# Substitutions in a nanobody directed at ribosomal protein bS20

The target was bS20, a protein of the small ribosomal subunit, from Bacteria candidate phyla.

Target sequence: MPIIKSAIKRAKQNEVRRKQLLPYRTTMKTMIRRIVDLTKAGKQDEAAKHLAETFKAIDTAAKKNIIHPKNAARKKARVARLVANTQ

The binder was a nanobody (VHH) of 126 residues, and numbering runs sequentially along each chain.

Starting sequence: QVQLVESGGGLVQAGDSLRLSCAASGRTGYTFAAGWFRQALGKEREFVAVIDTVYDKTYYTDSVKGRFTISRDNAKNTVYLQMNSLKPEDTAVYYCARSVRYYDYPPRSEGDYDYWGQGTQVTVSS

A model of the two together, with the target as the first chain:
Amino acid sequence: MPIIKSAIKRAKQNEVRRKQLLPYRTTMKTMIRRIVDLTKAGKQDEAAKHLAETFKAIDTAAKKNIIHPKNAARKKARVARLVANTQ
Amino acid sequence: QVQLVESGGGLVQAGDSLRLSCAASGRTGYTFAAGWFRQALGKEREFVAVIDTVYDKTYYTDSVKGRFTISRDNAKNTVYLQMNSLKPEDTAVYYCARSVRYYDYPPRSEGDYDYWGQGTQVTVSS
């Protein structure tokens, strides 16, 4: 019975962790989508107002191991390029 | 167009302090880093300080660490260089610069910066 109790405890802890991490993934995706949508609409100045918080959301996701650090670097480079392209 | 205008330079004595300001006018886009460079007579322009605009992390050349402080006021779109304990070897024309390109490292080279001010003279007499 002790082995079964420890397996149940680990399963519950894993589920709690997944639920705790989901908001960070969702926040990152939402922030990036906002930059993409604003820049597609030609509103680079408005998108720029959200750039710092978008970077922080990406970095937070990397710190929590939701994405790899190289993936975070690529995402930051992409959103920076979108905002800088003021045609 | 973007224009950067430095102010606050002048003639001071060794041990004095000066505060340089760099105001930006016009549409600059998002600035990822703001920096200060200096050029002494007969020398190449050298990096002094940089501040990133996401986390406000600062980096300094070794000769000014502990004496110079870079800061910014986002509301005024202005970057500052507080220069304390000035020495005659700090005598130079000081340039502010801004990078609107993202780098995953602190930009310390002239080529990393997109916009430059005209410079302000700082002269420190012994």
């Amino acid at each position: 019975m002790p082995i079964i109790k420890s397996a149940i405890k680990r399963a519950k802890q894993n589920e709690v962790r997944r639920k705790q991490l989901l908001p960070y993934r969702t926040t990152m995706k939402t922030m990036i989508r906002r930059i993409v949508d604003l820049t597609k609409a030609g509103k680079q100045d408005e998108a720029a107002k959200h750039l710092a918080e978008t970077f922080k959301a990406i970095d937070t996701a990397a710190k929590k191991n939701i994405i790899h650090p190289k993936n975070a670097a690529r995402k930051k480079a992409r959103v920076a390029r979108l905002v800088a392209n003021t045609q | 167009q973007v224009q950067l205008v430095e102010s606050g330079g002048g003639l001071v004595q060794a041990g004095d302090s000066l505060r340089l300001s760099c105001a930006a006018s016009g549409r600059t886009g998002y600035t990822f880093a703001a920096g200060w460079f200096r050029q002494a007579l007969g020398k190449e322009r050298e990096f002094v300080a940089v501040i990133d605009t996401v986390y406000d992390k600062t980096y300094y050349t070794d000769s000014v660490k502990g004496r110079f402080t870079i800061s910014r006021d986002n509301a005024k779109n202005t970057v500052y260089l507080q220069m304390n304990s000035l020495k005659p070897e700090d005598t130079a024309v000081y340039y502010c610069a801004r990078s609107v390109r993202y780098y995953d490292y602190p930009p310390r080279s002239e080529g990393d910066y997109d916009y430059w001010g005209q410079g302000t003279q700082v002269t420190v007499s012994s």

The site lay on two helical stretches of the target, D45 to D59 and K76 to A84, together with the loop residue T86. It combined a nonpolar surface, including L51, F55 and several alanines, with charged residues such as D45, D59 and K76. All structures and binding outcomes described here were predicted in silico, not measured. Each candidate was built on, and compared with, the best design so far, called the template.

## 1. Candidate Y102F

The binder's Y102, in CDR3, lay against target F55, K76, A77 and A80 and formed a hydrogen bond with K76. Y102F left predicted binding essentially where it was, and the starting design remained the template.

Phenylalanine retained the contacts with target F55, K76 and A80 but lost A77 and the hydrogen bond. Among other small rearrangements, the salt bridge from binder R27 to target D45 disappeared. The ring therefore seemed to matter more than its hydroxyl.

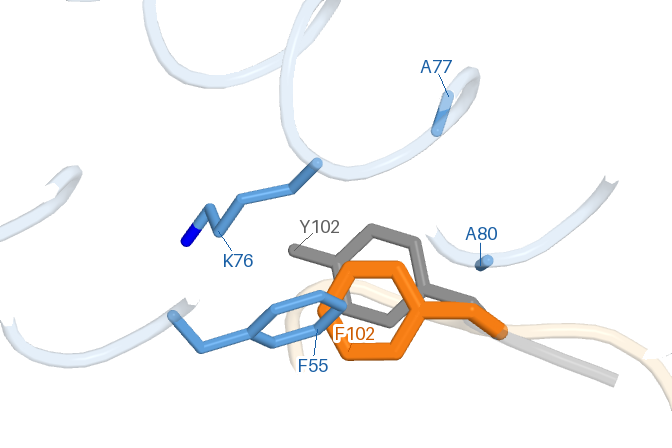
Y102F beside target F55, K76, A77 and A80, with the old side chain in gray, the new one in orange and target residues in blue. The close-ups each come from a single predicted structure, whose polar contacts are dashed; a bond that most other predictions lack is treated as absent in the text.

## 2. Candidate R27N with Y102K

R27N replaced the CDR1 arginine that paired with target D45, while Y102K replaced the tyrosine resting on target F55, K76, A77 and A80. Together they greatly weakened predicted binding and were not kept.

The model could not place this binder reliably on the target. A salt bridge and an aromatic contact had been removed at once, so this candidate alone could not apportion the loss.

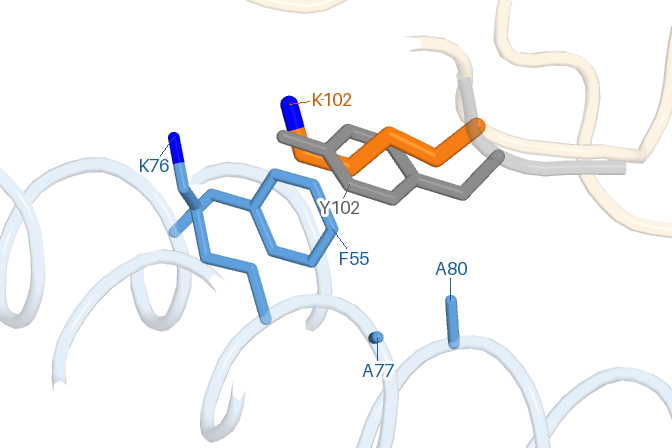
Y102K with target F55, K76, A77 and A80, the variant laid onto the earlier design's pose.

## 3. Candidate Y102K

Here Y102K was made alone, replacing the ring that lay between target F55 and the K76 to A80 stretch. Compared with the template, the candidate showed a large loss of predicted affinity and was set aside.

Again no dependable binding arrangement emerged, so the lysine was sufficient without R27N. It probably failed to cover the nonpolar surface while bringing a positive charge close to target K76.

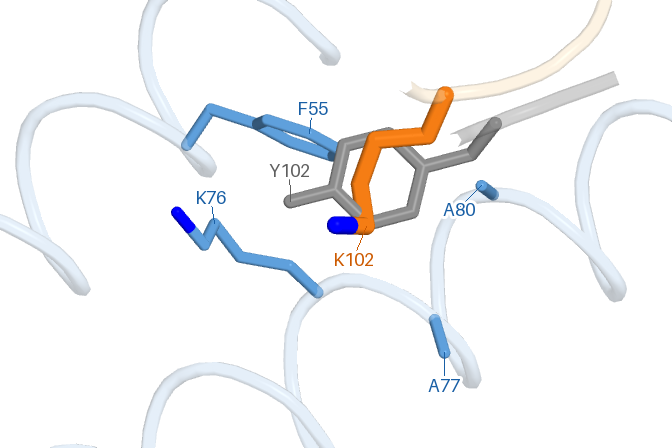
Y102K shown with target F55, K76, A77 and A80.

## 4. Candidate T31V with D104G

The binder's T31, in CDR1, had no consistent contact with the target, and D104, in CDR3, only grazed target A73 and K76. In combination, T31V and D104G pushed predicted binding upward, and the candidate became the template.

Neither new residue engaged the target steadily, and contacts from binder F32 to target F55 and from binder V54 to target K56 were lost. The contacts thus did not explain the gain. A change in loop conformation was possible, but neither substitution could be credited individually.

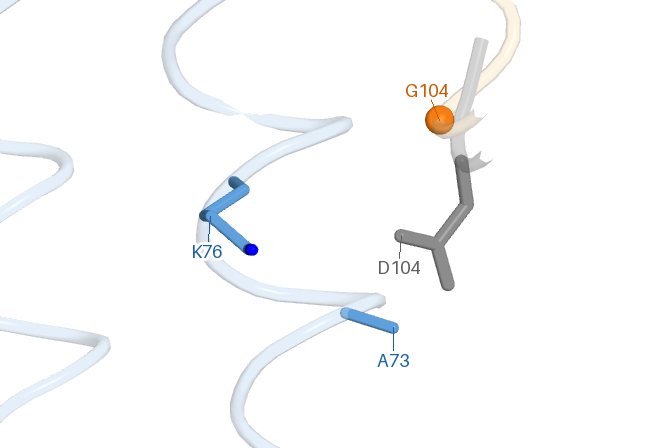
D104G shown with target A73 and K76.

## 5. Candidate Y102S

In the new template, binder Y102 still rested on target F55, K76, A77 and A80. Y102S weakened predicted binding and was not retained.

Serine only brushed target F55. Binder F32 and V54 regained their contacts with target F55 and K56, respectively, while V54 left target A52. A small hydroxyl-bearing side chain apparently could not replace the ring's broad surface.

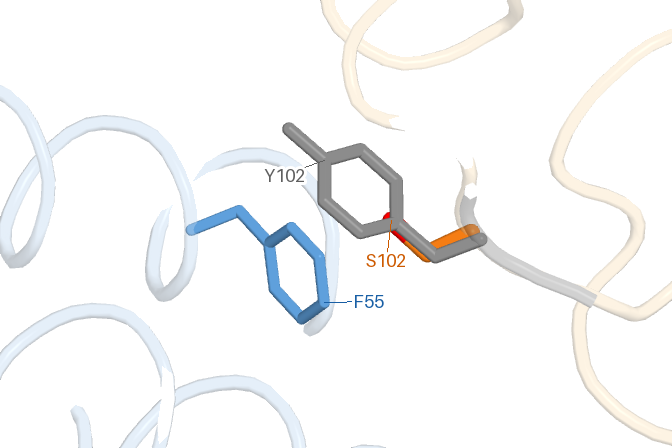
Y102S with target F55, the old binder laid onto the new pose.

## 6. Candidate P106V

The binder's P106, in CDR3, made no lasting contact with the target. Relative to the template, the binder carrying P106V showed a gain in computed affinity, and it became the new template, retaining T31V and D104G.

Valine likewise stayed clear of the target, leaving no direct explanation. Proline restricts the backbone, so replacing it may have let CDR3 settle more favorably.

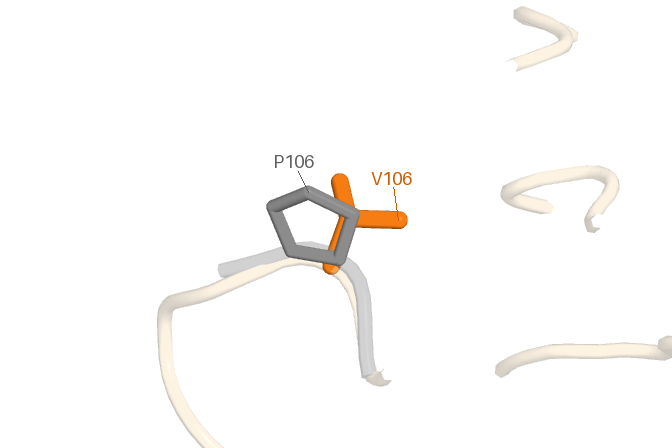
P106V, with no target residue close enough to be drawn.

## 7. Candidate A34L

The binder's A34, in CDR1, also lacked any steady contact with the target. A34L moved predicted binding upward and joined T31V, D104G and P106V in the template.

Leucine made no consistent target contact either, so any effect was presumably indirect. Its larger nonpolar side chain may have improved packing within the nanobody and supported the binding loops.

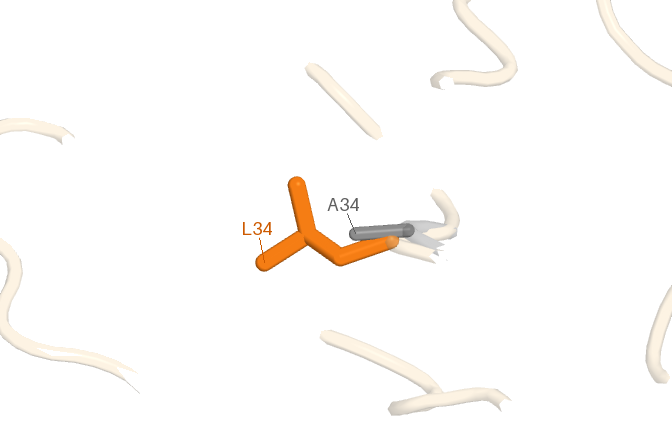
A34L, with no target residue near enough to appear.

## 8. Candidate Y30G

The binder's Y30, in CDR1, covered target A48, L51 and V83. Y30G sharply weakened modelled binding, and the template was unchanged.

Glycine made only glancing contact with these residues. Binder F32 moved from target A84 toward F55, and binder Y55 lost its contact with target F55 and its hydrogen bond to K76. New contacts from binder V54 to target K56, including a backbone hydrogen bond, did not compensate. The tyrosine probably both filled a nonpolar patch and held its neighbors in position.

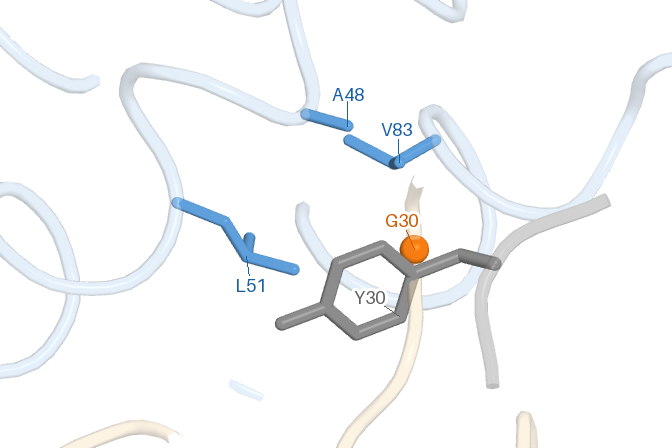
Y30G shown with target A48, L51 and V83.

## 9. Candidate Y55I

The binder's Y55, in CDR2, lay against target F55 and D59 and formed hydrogen bonds with D59 and K76. Against the template, the Y55I candidate showed a large loss of predicted affinity and was discarded.

Isoleucine held no steady contact with the target. Being shorter and unable to form side-chain hydrogen bonds, it suggested that nonpolar character alone was insufficient here.

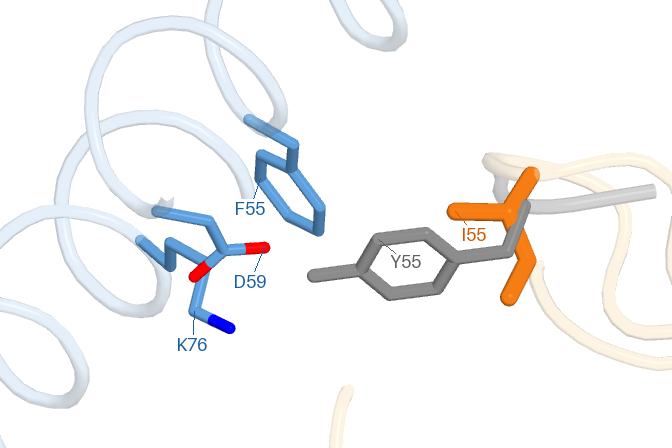
Y55I shown with target F55, D59 and K76.

## 10. Candidate Y55K

Y55K placed a positive charge where the binder's tyrosine had met target F55, D59 and K76. It drove predicted binding steeply downward and was not carried forward.

Lysine might have paired with target D59 but only skimmed it, while binder V54 gained a contact with target L51. The loss of the ring and its hydrogen bonds was the likely cause, perhaps compounded by repulsion from target K76.

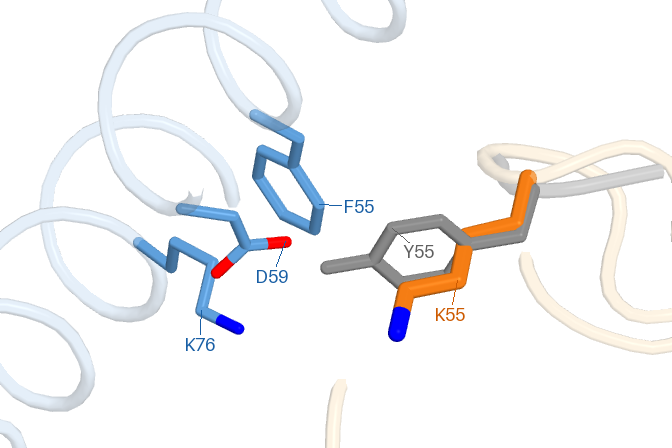
Y55K beside target F55, D59 and K76.

## 11. Candidate R27Y

The binder's R27 formed a salt bridge with target D45. R27Y had no appreciable effect on predicted binding, so the template kept its arginine.

Tyrosine established no lasting contact in its place. The salt bridge therefore appeared dispensable, consistent with its loss in candidate 1. Exposed charge pairs often contribute little because water competes for both partners.

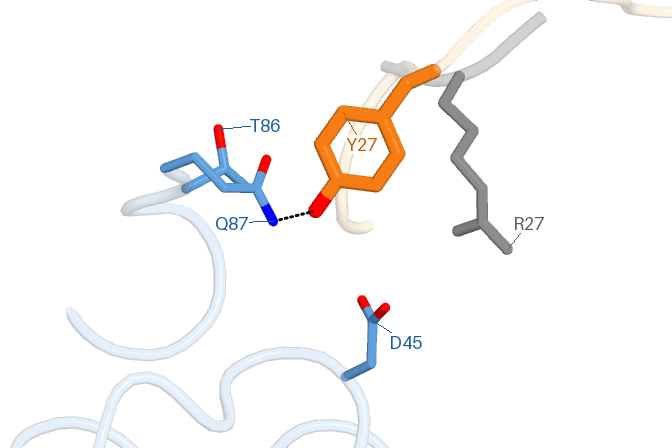
R27Y shown with target D45, T86 and Q87.

## 12. Candidate F32M

The binder's F32, in CDR1, rested on target A80 and A84. In comparison with the template, the binder carrying F32M showed a large drop in computed affinity and was not kept.

Methionine contacted target F55 instead, and the binder shifted on the target. Binder V54 and Y55 met target K56, while Y55 lost target F55 and its hydrogen bond to K76. Alanines leave a shallow surface on a helix, which a flat, rigid ring probably covered better than a flexible chain.

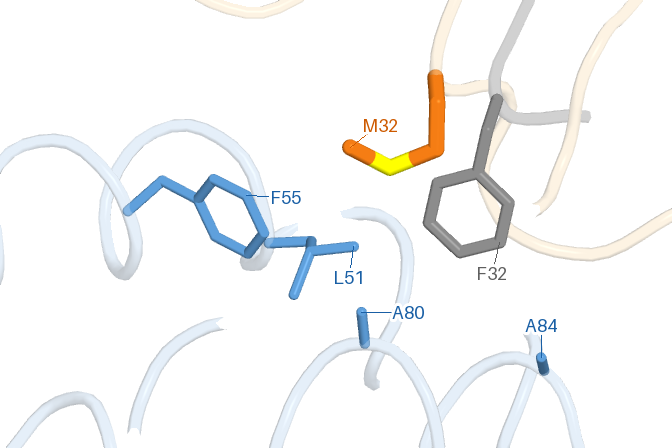
F32M shown with target L51, F55, A80 and A84.

## 13. Candidate G29S with Y102K

The binder's G29, in CDR1, lightly touched target T86, and Y102 lay on target F55, K76, A77 and A80. G29S with Y102K sent predicted binding far downward, and neither was retained.

No reliable placement of the binder was obtained. Y102K had done the same alone in an earlier template and was the probable cause, leaving the effect of G29S unknown.

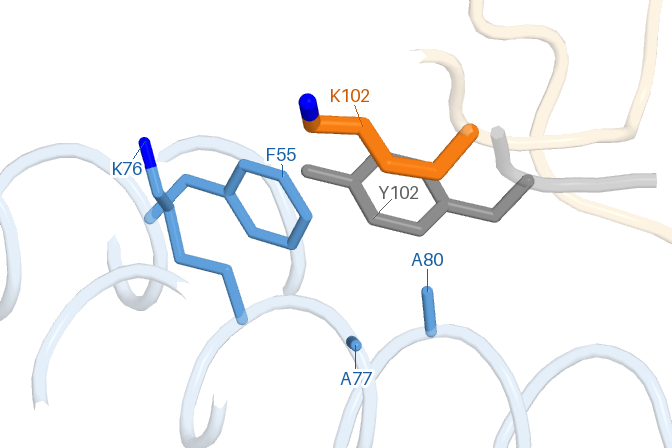
Y102K beside target F55, K76, A77 and A80.

## 14. Candidate Y30W

Y30W enlarged the binder ring that covered target A48, L51 and V83. It greatly weakened predicted binding, and the template stood.

Tryptophan kept only the contact with target A48, while binder F32 lost target A84 and gained L51. Taken with Y30G, this suggested that the patch needed filling by a side chain of the appropriate size and shape, and that aromatic character was not enough.

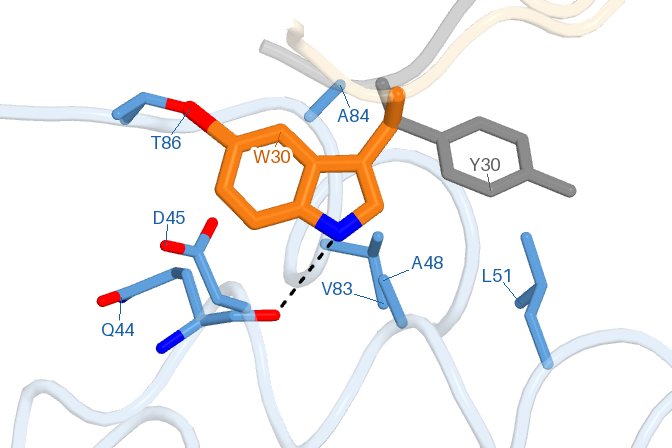
Y30W shown with target Q44, D45, A48, L51, V83, A84 and T86.

## 15. Candidate V54R

The binder's V54, in CDR2, sat against target F55. Compared with the template, the V54R candidate showed a large loss of modelled affinity and was set aside.

Arginine still contacted target F55, so the contacts did not account for the loss. A long, charged side chain may have been costly to accommodate beside this nonpolar surface.

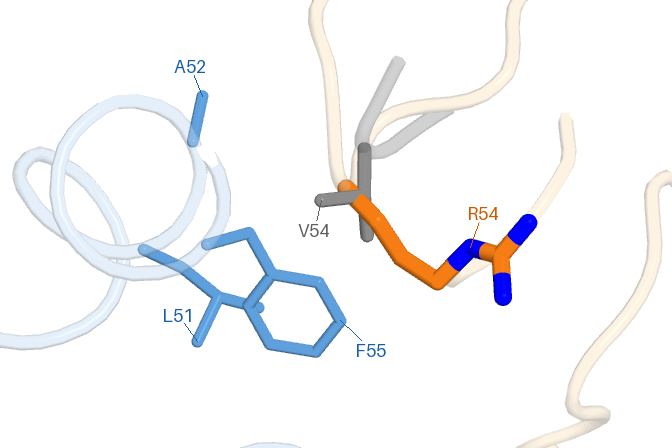
V54R shown with target L51, A52 and F55.

## 16. Candidate Y55E

Y55E introduced a negative charge in place of the binder tyrosine that touched target F55 and hydrogen bonded to D59 and K76. It pushed predicted binding downward and was not adopted.

Glutamate lost those interactions and lay close to the like charge of target D59. As with isoleucine and lysine, the missing ring and hydroxyl probably mattered. The contacts did not explain why this loss was milder than theirs.

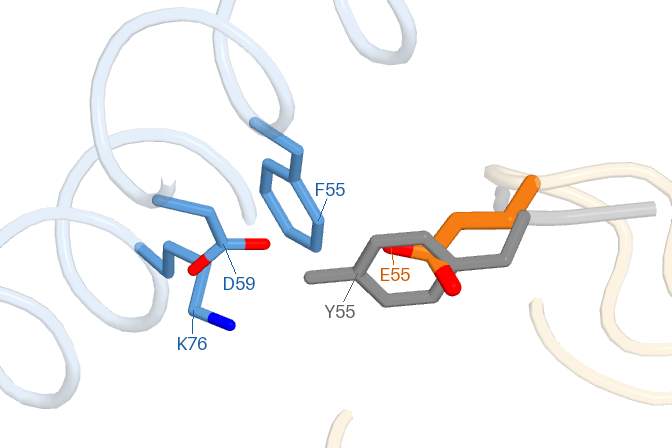
Y55E shown with target F55, D59 and K76.

## 17. Candidate F32L

F32L put a branched aliphatic side chain in place of the binder ring on target A80 and A84. It weakened predicted binding severely, and the template was retained.

Like methionine, leucine contacted target F55 instead. Binder V54 and Y55 again met target K56, Y55 lost target F55 and its hydrogen bond to K76, and binder Y102 exchanged target A80 for A73. The recurring pattern suggested that phenylalanine helped hold the whole interface in register.

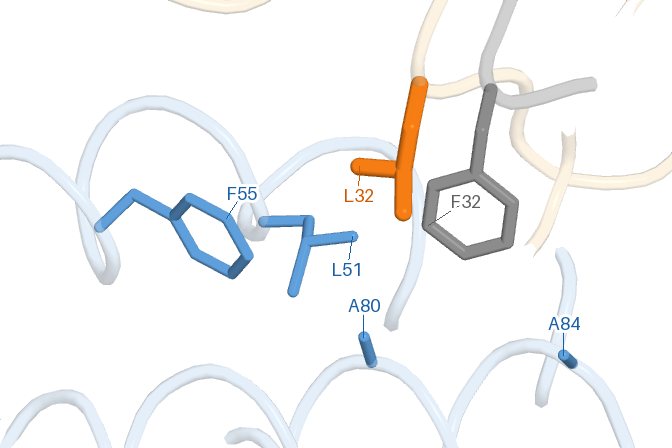
F32L beside target L51, F55, A80 and A84.

## 18. Candidate Y102M

Y102M replaced the binder ring on target F55, K76, A77 and A80 with a flexible nonpolar chain. Relative to the template, the candidate showed a large loss of predicted affinity and was not kept.

Methionine reached target F55, K76 and A77 but not A80. Binder Y30 lost target A48 and V83, F32 moved from target A84 to L51 and F55, and V54 gained a backbone hydrogen bond to target K56. Since only phenylalanine had been tolerated here, an aromatic ring was probably needed to seat the binder.

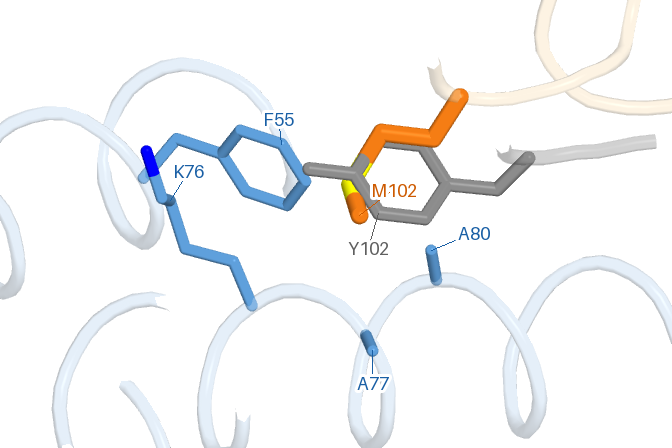
Y102M shown with target F55, K76, A77 and A80.

## The best design and what the target required

Candidate 7, carrying T31V, A34L, D104G and P106V, was the best design overall. Its predicted binding was far stronger than that of the starting design, and its interface was modelled with confidence.

Final sequence: QVQLVESGGGLVQAGDSLRLSCAASGRTGYVFALGWFRQALGKEREFVAVIDTVYDKTYYTDSVKGRFTISRDNAKNTVYLQMNSLKPEDTAVYYCARSVRYYGYVPRSEGDYDYWGQGTQVTVSS

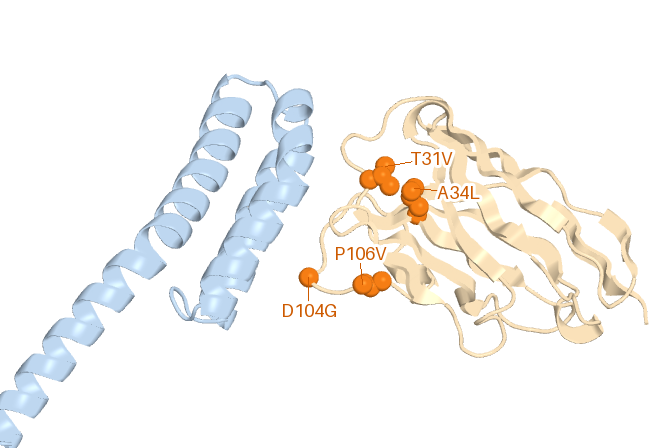
The whole final complex, with the target in pale blue, the binder in pale orange and side chains differing from the start as orange spheres.

The predictions favored an interface carried by aromatic binder residues: tyrosine at 30 over target A48, L51 and V83, phenylalanine at 32 over target A80 and A84, and tyrosine or phenylalanine at 102 between target F55 and the K76 to A80 stretch. At binder position 55 they favored tyrosine, whose ring met target F55 while its hydroxyl could link D59 and K76. Valine was preferred to arginine at binder position 54, whereas the salt bridge from R27 to target D45 appeared optional.

The predicted gains all came from positions with little or no target contact, through L34, V106 and the pair V31 and G104. The predictions thus favored varying these supporting positions while preserving the rings, and avoiding charge at binder positions 54, 55 and 102, aliphatic replacements at 32, 55 and 102, very small residues at 30 and 102, and tryptophan at 30.